Interviewer: The target is a DUF3846 domain-containing protein: MAEIIKTDGTRQPVQPANGTDFKLEEMQAIVGGDIELVFLNDTEIMVVNEEGKVHGLKHNPTATRIFKENHPSLSDYIVGDVLVCKEEQIK

The starting nanobody, numbered sequentially along its chain, is: DVQLVESGGGLVQPGGSLRLSCAASGDRVHLLVYGWYRQAPGKQRELVATITFLGTAKYADSVKGRFTISRDNAKNTVYLQMNSLRPEDTAVYYCNAIRRLGLEDYYDYWGQGTLVTVSS

Backbone model:
């Protein structure tokens, strides 16, 4: 199950429009710009705004918690609305 | 894990062409961002070109119009087409792949390099 995780903490279930994989335009609309892929684990990807920190997007505490659970030794944090999905849903 | 194997280097006359290949194998290599770097003797390694998983390419100013990076996701191979070669293009060329773990954290992977010599 893919989810949009917003900076306000809401987790919104989402499906690809074609039923199988998210297209570039869908991912860009979610994150509000050009995308970057963050590898969470063996099966899940977090799609983020490539320039989110440069553009001053708001901190995303829920996405940061998910990121830290997967990468507990890293000190990074996540900003902006993001998409969490399985790797096979990105082609 | 990720392995990168470069090929296609060699000796070529000025004005000539070469195509470098970087064969990638390992976990989810079709989602990685790739780049070509080069290092001439006595110089620092410099970026030549990058290509995103979506196929968007960027180039160093010194190679724009002469070099083209491309990728073939069916073969998990990245190419660097080098045209109009000059003696200053002589270097060891390295393939690089980046797996992002965060906005500022990543693993990078490097091949062993392939030598390109441009000489009369």
């Amino acid at each position: 199950m893919a989810e949009i995780i917003k900076t306000d903490g809401t987790r919104q279930p989402v499906q690809p429009a074609n039923g199988t994989d998210f297209k570039l335009e869908e991912m860009q609309a979610i994150v509000g710009g050009d995308i970057e892929l963050v590898f969470l684990n063996d099966t899940e990807i977090m799609v983020v705004n490539e320039e989110g920190k440069v553009h001053g997007l708001k901190h995303n505490p829920t996405a940061t918690r998910i990121f830290k659970e997967n990468h507990p030794s890293l000190s990074d944090y996540i900003v902006g609305d993001v998409l969490v999905c399985k790797e096979e849903q990105i082609k | 894990d990720v392995q990168l194997v470069e090929s296609g280097g060699g000796l070529v006359q000025p004005g000539g062409s070469l195509r470098l290949s970087c064969a990638a194998s390992g976990d989810r290599v079709h989602l990685l961002v790739y780049g070509w770097y080069r290092q001439a003797p006595g110089k620092q390694r410099e970026l030549v070109a990058t290509i995103t998983f979506l196929g968007t390419a960027k180039y160093a100013d010194s190679v724009k119009g002469r070099f083209t990076i491309s990728r073939d996701n069916a073969k998990n191979t990245v190419y660097l087409q080098m045209n109009s070669l000059r003696p200053e293009d002589t270097a060891v060329y390295y393939c690089n792949a980046i797996r992002r773990l965060g906005l500022e954290d990543y693993y990078d992977y490097w091949g062993q390099g392939t030598l390109v010599t441009v000489s009369s």

Designer: Every structure and binding outcome here is a computed prediction, not a measurement.

Interviewer: Is replacing the binder's His30 with Tyr and Arg100 with Trp harmful or helpful to the complex?

Designer: Very harmful, the prediction says, and no reliable pose emerges. His30 in CDR1 has no steady contact, but Arg100 in CDR3 forms a salt bridge with the target's Glu36 and a backbone hydrogen bond with its Phe39. Trp cannot supply that charge, a plausible cause, though Tyr30 may contribute.

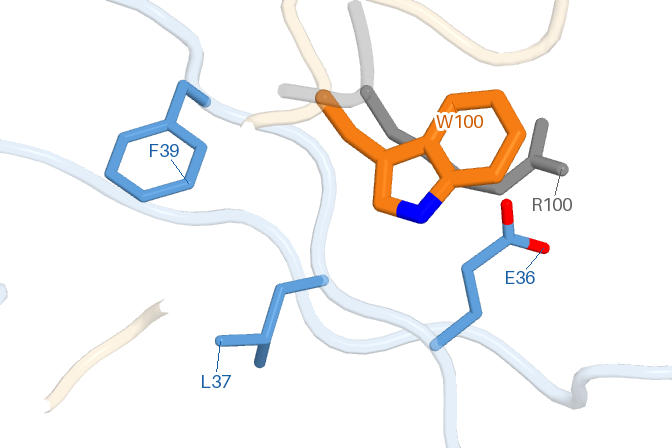
Arg100 to Trp near the target's Glu36, Leu37 and Phe39, with the old side chain gray, the new one orange and target residues blue. Throughout, dashed lines are the polar contacts of just the one model drawn; the description keeps to bonds found in a majority of the models.

Interviewer: Is Arg99 to Gly an upgrade?

Designer: No, a large predicted downgrade, with no trustworthy pose. Arg99 in CDR3 rests against Phe39 on a target strand. Gly removes that side chain and may also loosen the loop.

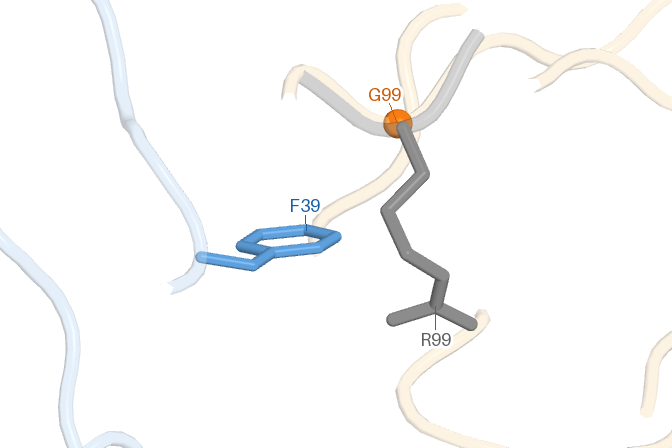
Arg99 to Gly beside the target's Phe39.

Interviewer: Is the Gly102 to Asp variant likely to gain or lose affinity?

Designer: Likely to lose a great deal, and its placement is uncertain. Gly102 in CDR3 only grazes the target's Val38, Phe67 and Asp76. I infer that there is little room for a side chain, and an acid could also repel Asp76.

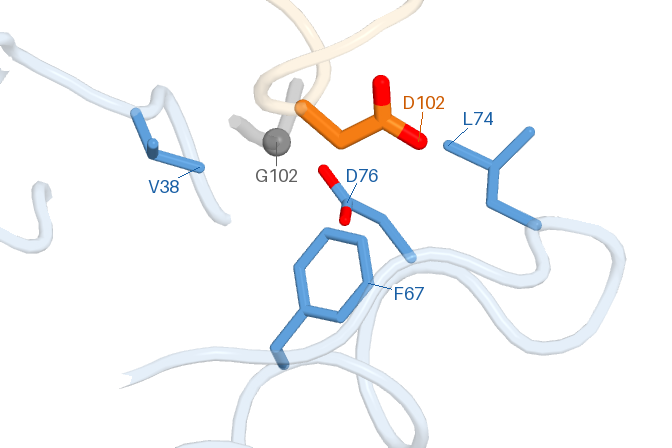
Gly102 to Asp among the target's Val38, Phe67, Leu74 and Asp76.

Interviewer: Do Leu31 to Phe and Gly102 to Ser help or harm?

Designer: They are predicted to harm, leaving the pose unresolved. Leu31 in CDR1 nestles against the target's hydrophobic Leu37 and Phe39. Phe keeps the nonpolar character but changes the shape, while Ser adds a side chain where Gly had none. Either could be responsible.

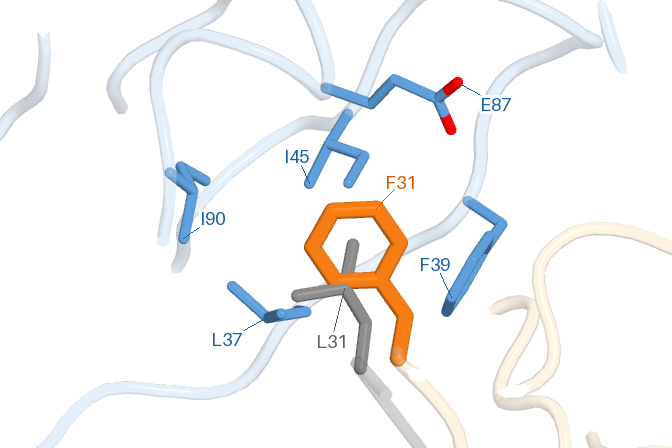
Leu31 to Phe near the target's Leu37, Phe39, Ile45 and Ile90.

Interviewer: Would Leu31 to Thr with Phe53 to Gln be an upgrade?

Designer: No, a steep downgrade in the model, which finds no convincing pose. Phe53 in CDR2 lies against the target's Ile35 and Leu37, adjoining the patch Leu31 covers. Both replacements bring polar groups to an oily surface, probably a poor match.

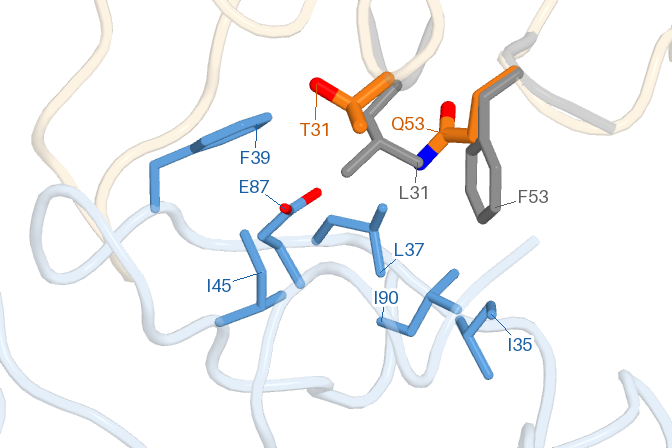
Phe53 to Gln and Leu31 to Thr, laid onto the earlier design's pose, near the target's Ile35, Leu37 and Phe39.

Interviewer: Should Glu104 to Asp gain or lose affinity?

Designer: It is expected to gain, and this design becomes the baseline. Like Glu, Asp at this CDR3 position makes a salt bridge with the target's Lys53 and a backbone hydrogen bond to its Asp76, whose like charge remains close. The binder's neighboring Asp105 gains a backbone hydrogen bond to Asp76 as well. Perhaps the shorter acid lets the loop settle better while preserving the charge pair.

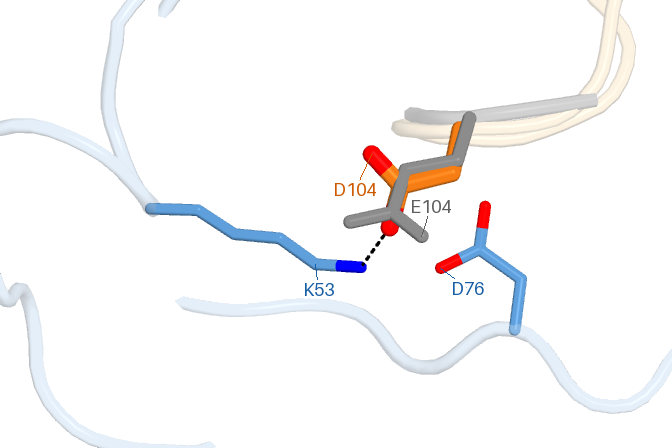
Glu104 to Asp beside the target's Lys53 and Asp76.

Interviewer: Are Leu31 to Trp and Val33 to Asn harmful or helpful?

Designer: Strongly harmful by prediction, without a dependable pose. In the baseline, Leu31 touches the target's Leu37, Phe39 and Ile90, while Val33, also in CDR1, just brushes Glu36. Trp may be too bulky for that patch, but I cannot separate its effect from Asn's.

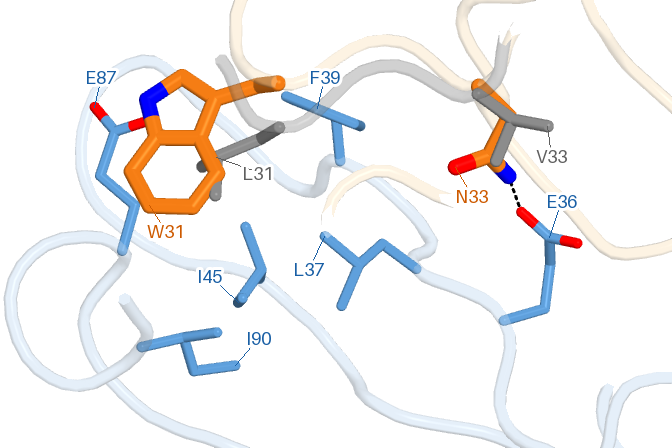
Leu31 to Trp and Val33 to Asn near the target's Glu36, Leu37, Phe39 and Ile90.

Interviewer: Is Arg28 to Asn plus Arg100 to Leu an upgrade?

Designer: No, a major computed downgrade, and the pose is in doubt. Arg28 in CDR1 lies along the target's Phe39, Asp42 and Glu87 and hydrogen bonds to the backbone of Asn41 and Asp42. Asn lacks that reach, and Leu100 cannot form the Glu36 salt bridge. The pair also strips positive charge from an interface rich in target acids.

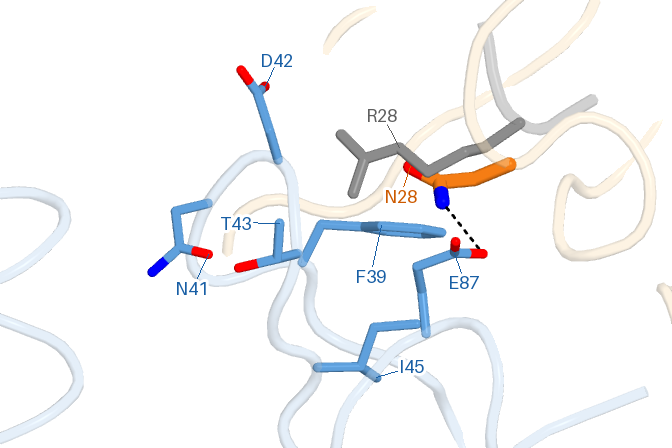
Arg28 to Asn near the target's Phe39, Asn41, Asp42 and Glu87.

Interviewer: Is a variant with Leu54 to Met and Asp105 to Phe likely to gain or lose affinity?

Designer: Likely to gain substantially, so both replacements enter the baseline. Met54 in CDR2 keeps Leu's contact with Leu24 on a target helix. Phe105 gives up Asp's backbone hydrogen bond but spreads across the target's loop at Leu74, Ser75 and Asp76, and removes a negative charge from beside Asp76. Broader packing with less repulsion is a plausible explanation, though this design alone cannot divide the credit.

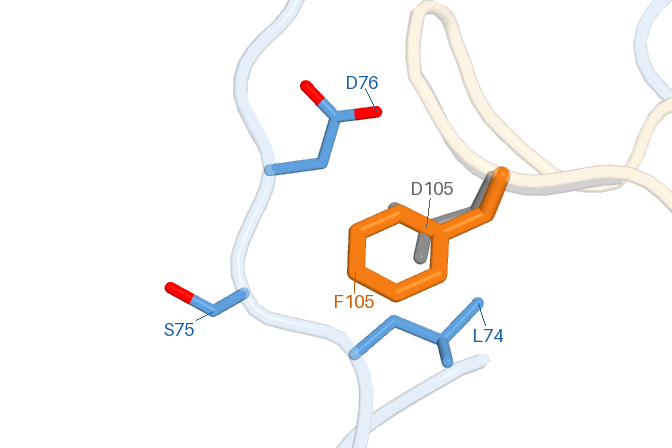
Asp105 to Phe against the target's Leu74, Ser75 and Asp76.

Interviewer: Do Arg28 to Gly and Phe53 to Trp harm or help the complex?

Designer: The prediction is considerable harm. Gly28 loses Arg's hydrogen bonds and only skims the target's Phe39 and Glu87. Trp53 keeps Phe's contacts with Ile35, Leu37 and Ile90 but loses Met27. Elsewhere, the binder's Lys58 loses its salt bridge to the target's Glu50, and some CDR3 packing goes. New contacts from the binder's Asp27 and His30 apparently do not compensate.

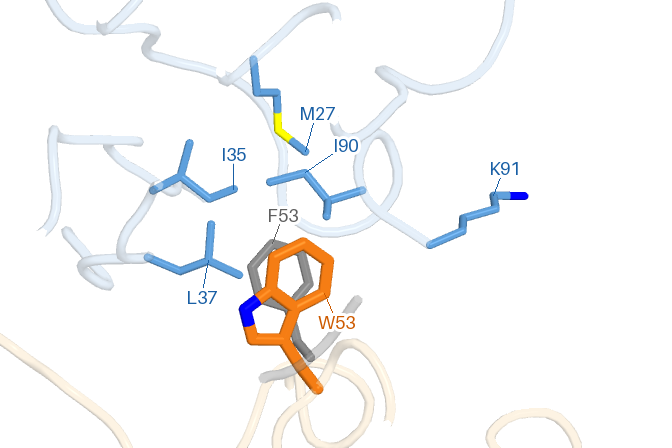
Phe53 to Trp among the target's Met27, Ile35, Leu37 and Ile90.

Interviewer: Is Met54 to Ser with Gly102 to Leu an upgrade?

Designer: No, a severe predicted downgrade, with no settled pose. Ser offers little to the target's Leu24, which Met touches, and Leu102 may crowd the space by Val38 and Phe67. The two effects cannot be told apart.

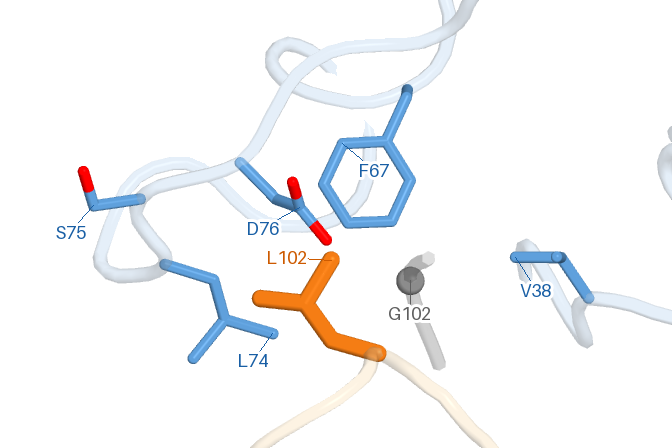
Gly102 to Leu near the target's Val38, Phe67, Leu74 and Asp76.

Interviewer: Would Arg28 to Asn together with Met54 to Leu gain or lose affinity?

Designer: It is expected to lose affinity. Asn28 still meets the target's Phe39 but no longer reaches Asn41, Asp42 or Glu87. Leu54 retains Leu24 and adds Ile35. The binder's Leu31 picks up Glu87, while its Lys58 loses the bridge to Glu50. I suspect the missing Arg contacts, although neither replacement is isolated.

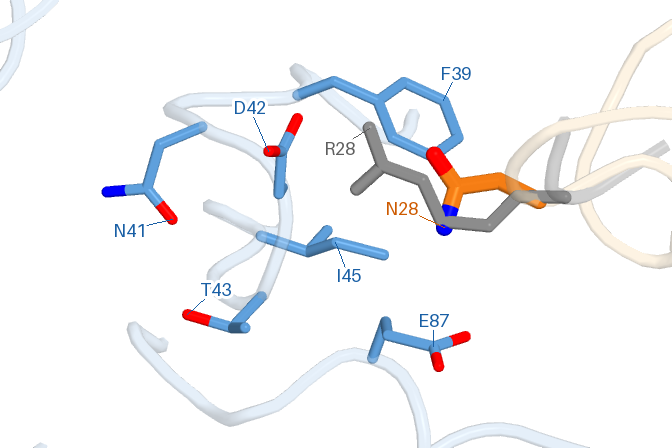
Arg28 to Asn beside the target's Phe39, Asn41, Asp42 and Glu87.

Interviewer: Are Val33 to Pro and Phe53 to Pro harmful or helpful?

Designer: Helpful, according to the model, and both join the baseline. Position 33 has no steady target contact before or after. Phe53 touches the target's Met27, Ile35, Leu37 and Ile90, whereas Pro keeps only Leu37, and the Lys58 salt bridge disappears too. The contacts do not explain the gain. Proline restricts the backbone, so one or both might hold the loops in a favorable shape.

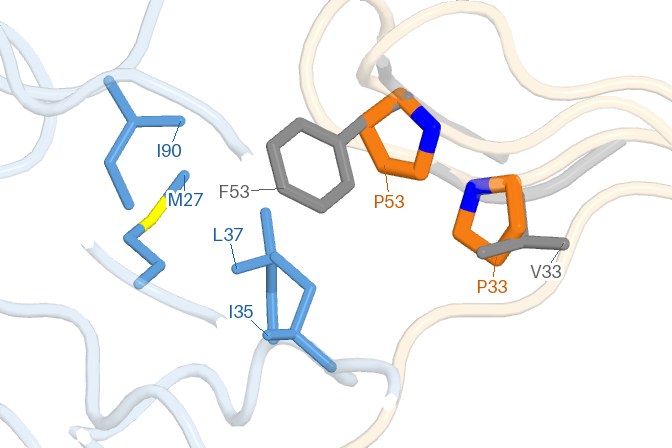
Phe53 to Pro and Val33 to Pro, with the target's Met27, Ile35, Leu37 and Ile90.

Interviewer: Does Gly102 to Lys count as an upgrade?

Designer: No, it is modeled as a large downgrade and cannot be placed reliably. Gly sits close to the target's Val38, Phe67 and Asp76, and Lys might in principle pair with that acid. Yet both charges fare badly here as single replacements, which suggests a need for Gly's small size or backbone freedom.

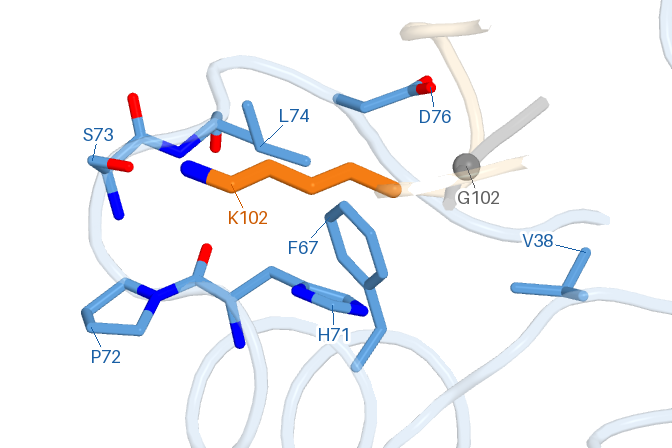
Gly102 to Lys, laid onto the earlier design's pose, near the target's Val38, Phe67, His71 and Asp76.

Interviewer: Is the design with Met54 to Ile and Asp104 to Arg likely to gain or lose affinity?

Designer: Likely to lose heavily. Met54 now reaches the target's Leu24 and Met27, while Ile keeps only Leu24. Arg104 gains a salt bridge with Asp76 and a hydrogen bond to Ser75's backbone, but turns the Lys53 bridge into a meeting of like charges. That may be a poor trade, with Ile's reduced packing possibly adding to the cost.

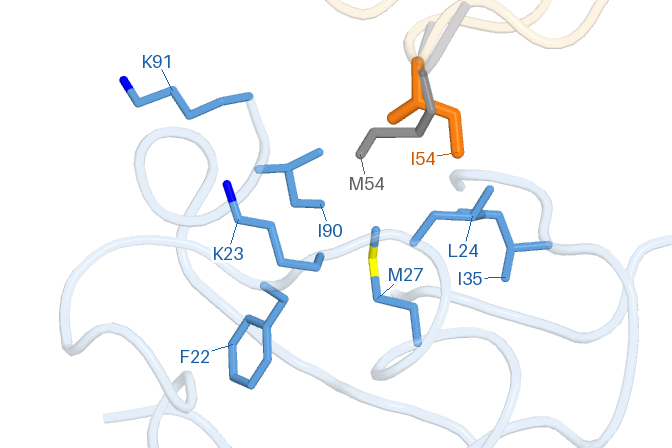
Met54 to Ile near the target's Leu24, Met27 and Ile35.

Interviewer: Does Leu31 to Arg help or harm?

Designer: It does great harm in the prediction. Leu31 fits against the target's Leu37, Phe39, Ile45 and Ile90. Arg gains a salt bridge with Glu87 and hydrogen bonds to the backbone of Glu87 and Ile90, but abandons Leu37 and Ile45. A snug hydrophobic fit seems worth more here than added polar bonds.

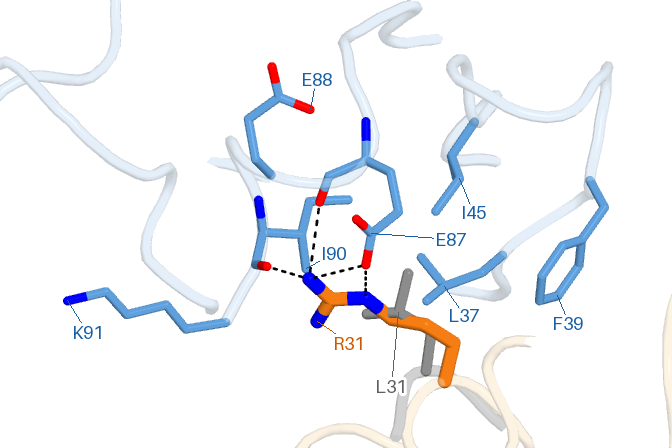
Leu31 to Arg among the target's Leu37, Phe39, Ile45, Glu87 and Ile90.

Interviewer: Is Arg28 to Asp with Leu31 to Ile an upgrade?

Designer: No, a sharp computed downgrade, with no credible pose. Asp28 would put a short acid where Arg lies against the target's Asp42 and Glu87, inviting repulsion. Ile31 remains hydrophobic but branches nearer the backbone, which might spoil Leu's fit. Either or both could matter.

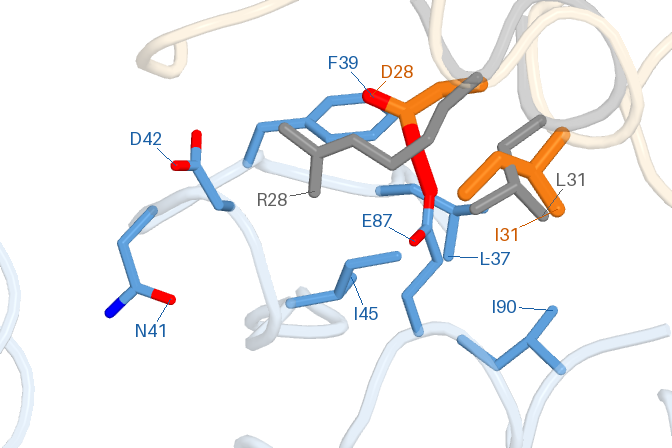
Leu31 to Ile and Arg28 to Asp near the target's Leu37, Phe39, Asp42 and Glu87.

Interviewer: Should Arg99 to Met gain or lose affinity?

Designer: It is predicted to lose affinity. Met keeps the contact with the target's Phe39, but the binder's Arg28 slips away from Glu87 and its Leu101 from Leu74. Arg99 may therefore help position the surrounding loops in a way that packing alone does not reproduce.

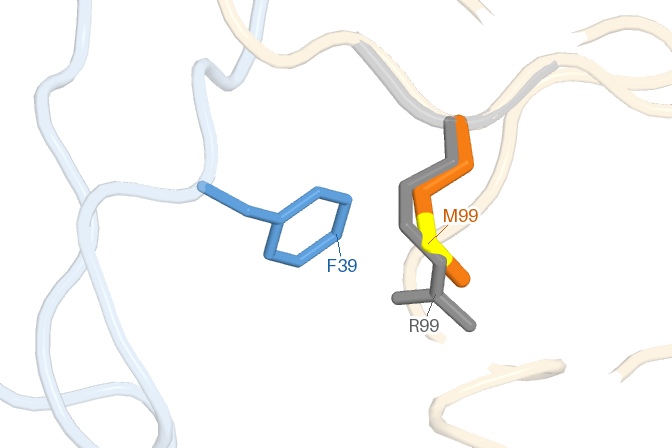
Arg99 to Met against the target's Phe39.

Interviewer: Which design is best overall?

Designer: The baseline carrying Val33 to Pro, Phe53 to Pro, Leu54 to Met, Glu104 to Asp and Asp105 to Phe. It is predicted to bind far better than the start, with a confidently modeled interface.

Its sequence is: DVQLVESGGGLVQPGGSLRLSCAASGDRVHLLPYGWYRQAPGKQRELVATITPMGTAKYADSVKGRFTISRDNAKNTVYLQMNSLRPEDTAVYYCNAIRRLGLDFYYDYWGQGTLVTVSS

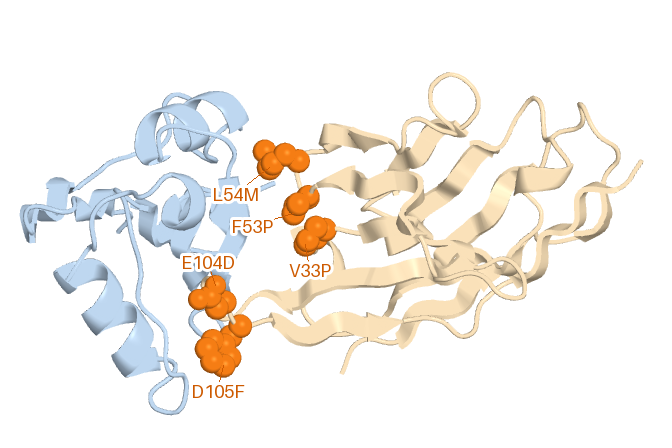
The final complex, with the target pale blue, the binder pale orange and side chains that differ from the start as orange spheres.

Interviewer: What does this target want from a binder?

Designer: The predictions favor hydrophobic cover for the target strand bearing Leu37 and Phe39, supplied by the binder's Leu31 and Leu32, with arginines around it. Arg28 reaches the target's Asn41 and Asp42 loop, Arg99 leans on Phe39, and Arg100 pairs with Glu36.

Further along CDR3, they favor Gly at 102 and a short acid at 104 for the target's Lys53. Hydrophobic residues flank these: Leu101 against the target's His71 and Leu74, Leu103 against Val48 and Ile78, and Phe105 along Leu74 to Asp76. Met54, facing the target's Leu24 and Met27, is supported in combination with Phe105, and the prolines at 33 and 53 only as a pair. Leu32, Leu101 and Leu103 are never varied, so their case rests on contacts alone.

The predictions argue against a side chain at 102, swapping out Leu31, removing those arginines or reversing the charge at 104, though much of that evidence comes from paired replacements. They also caution that a new salt bridge may not repay the fit it disturbs.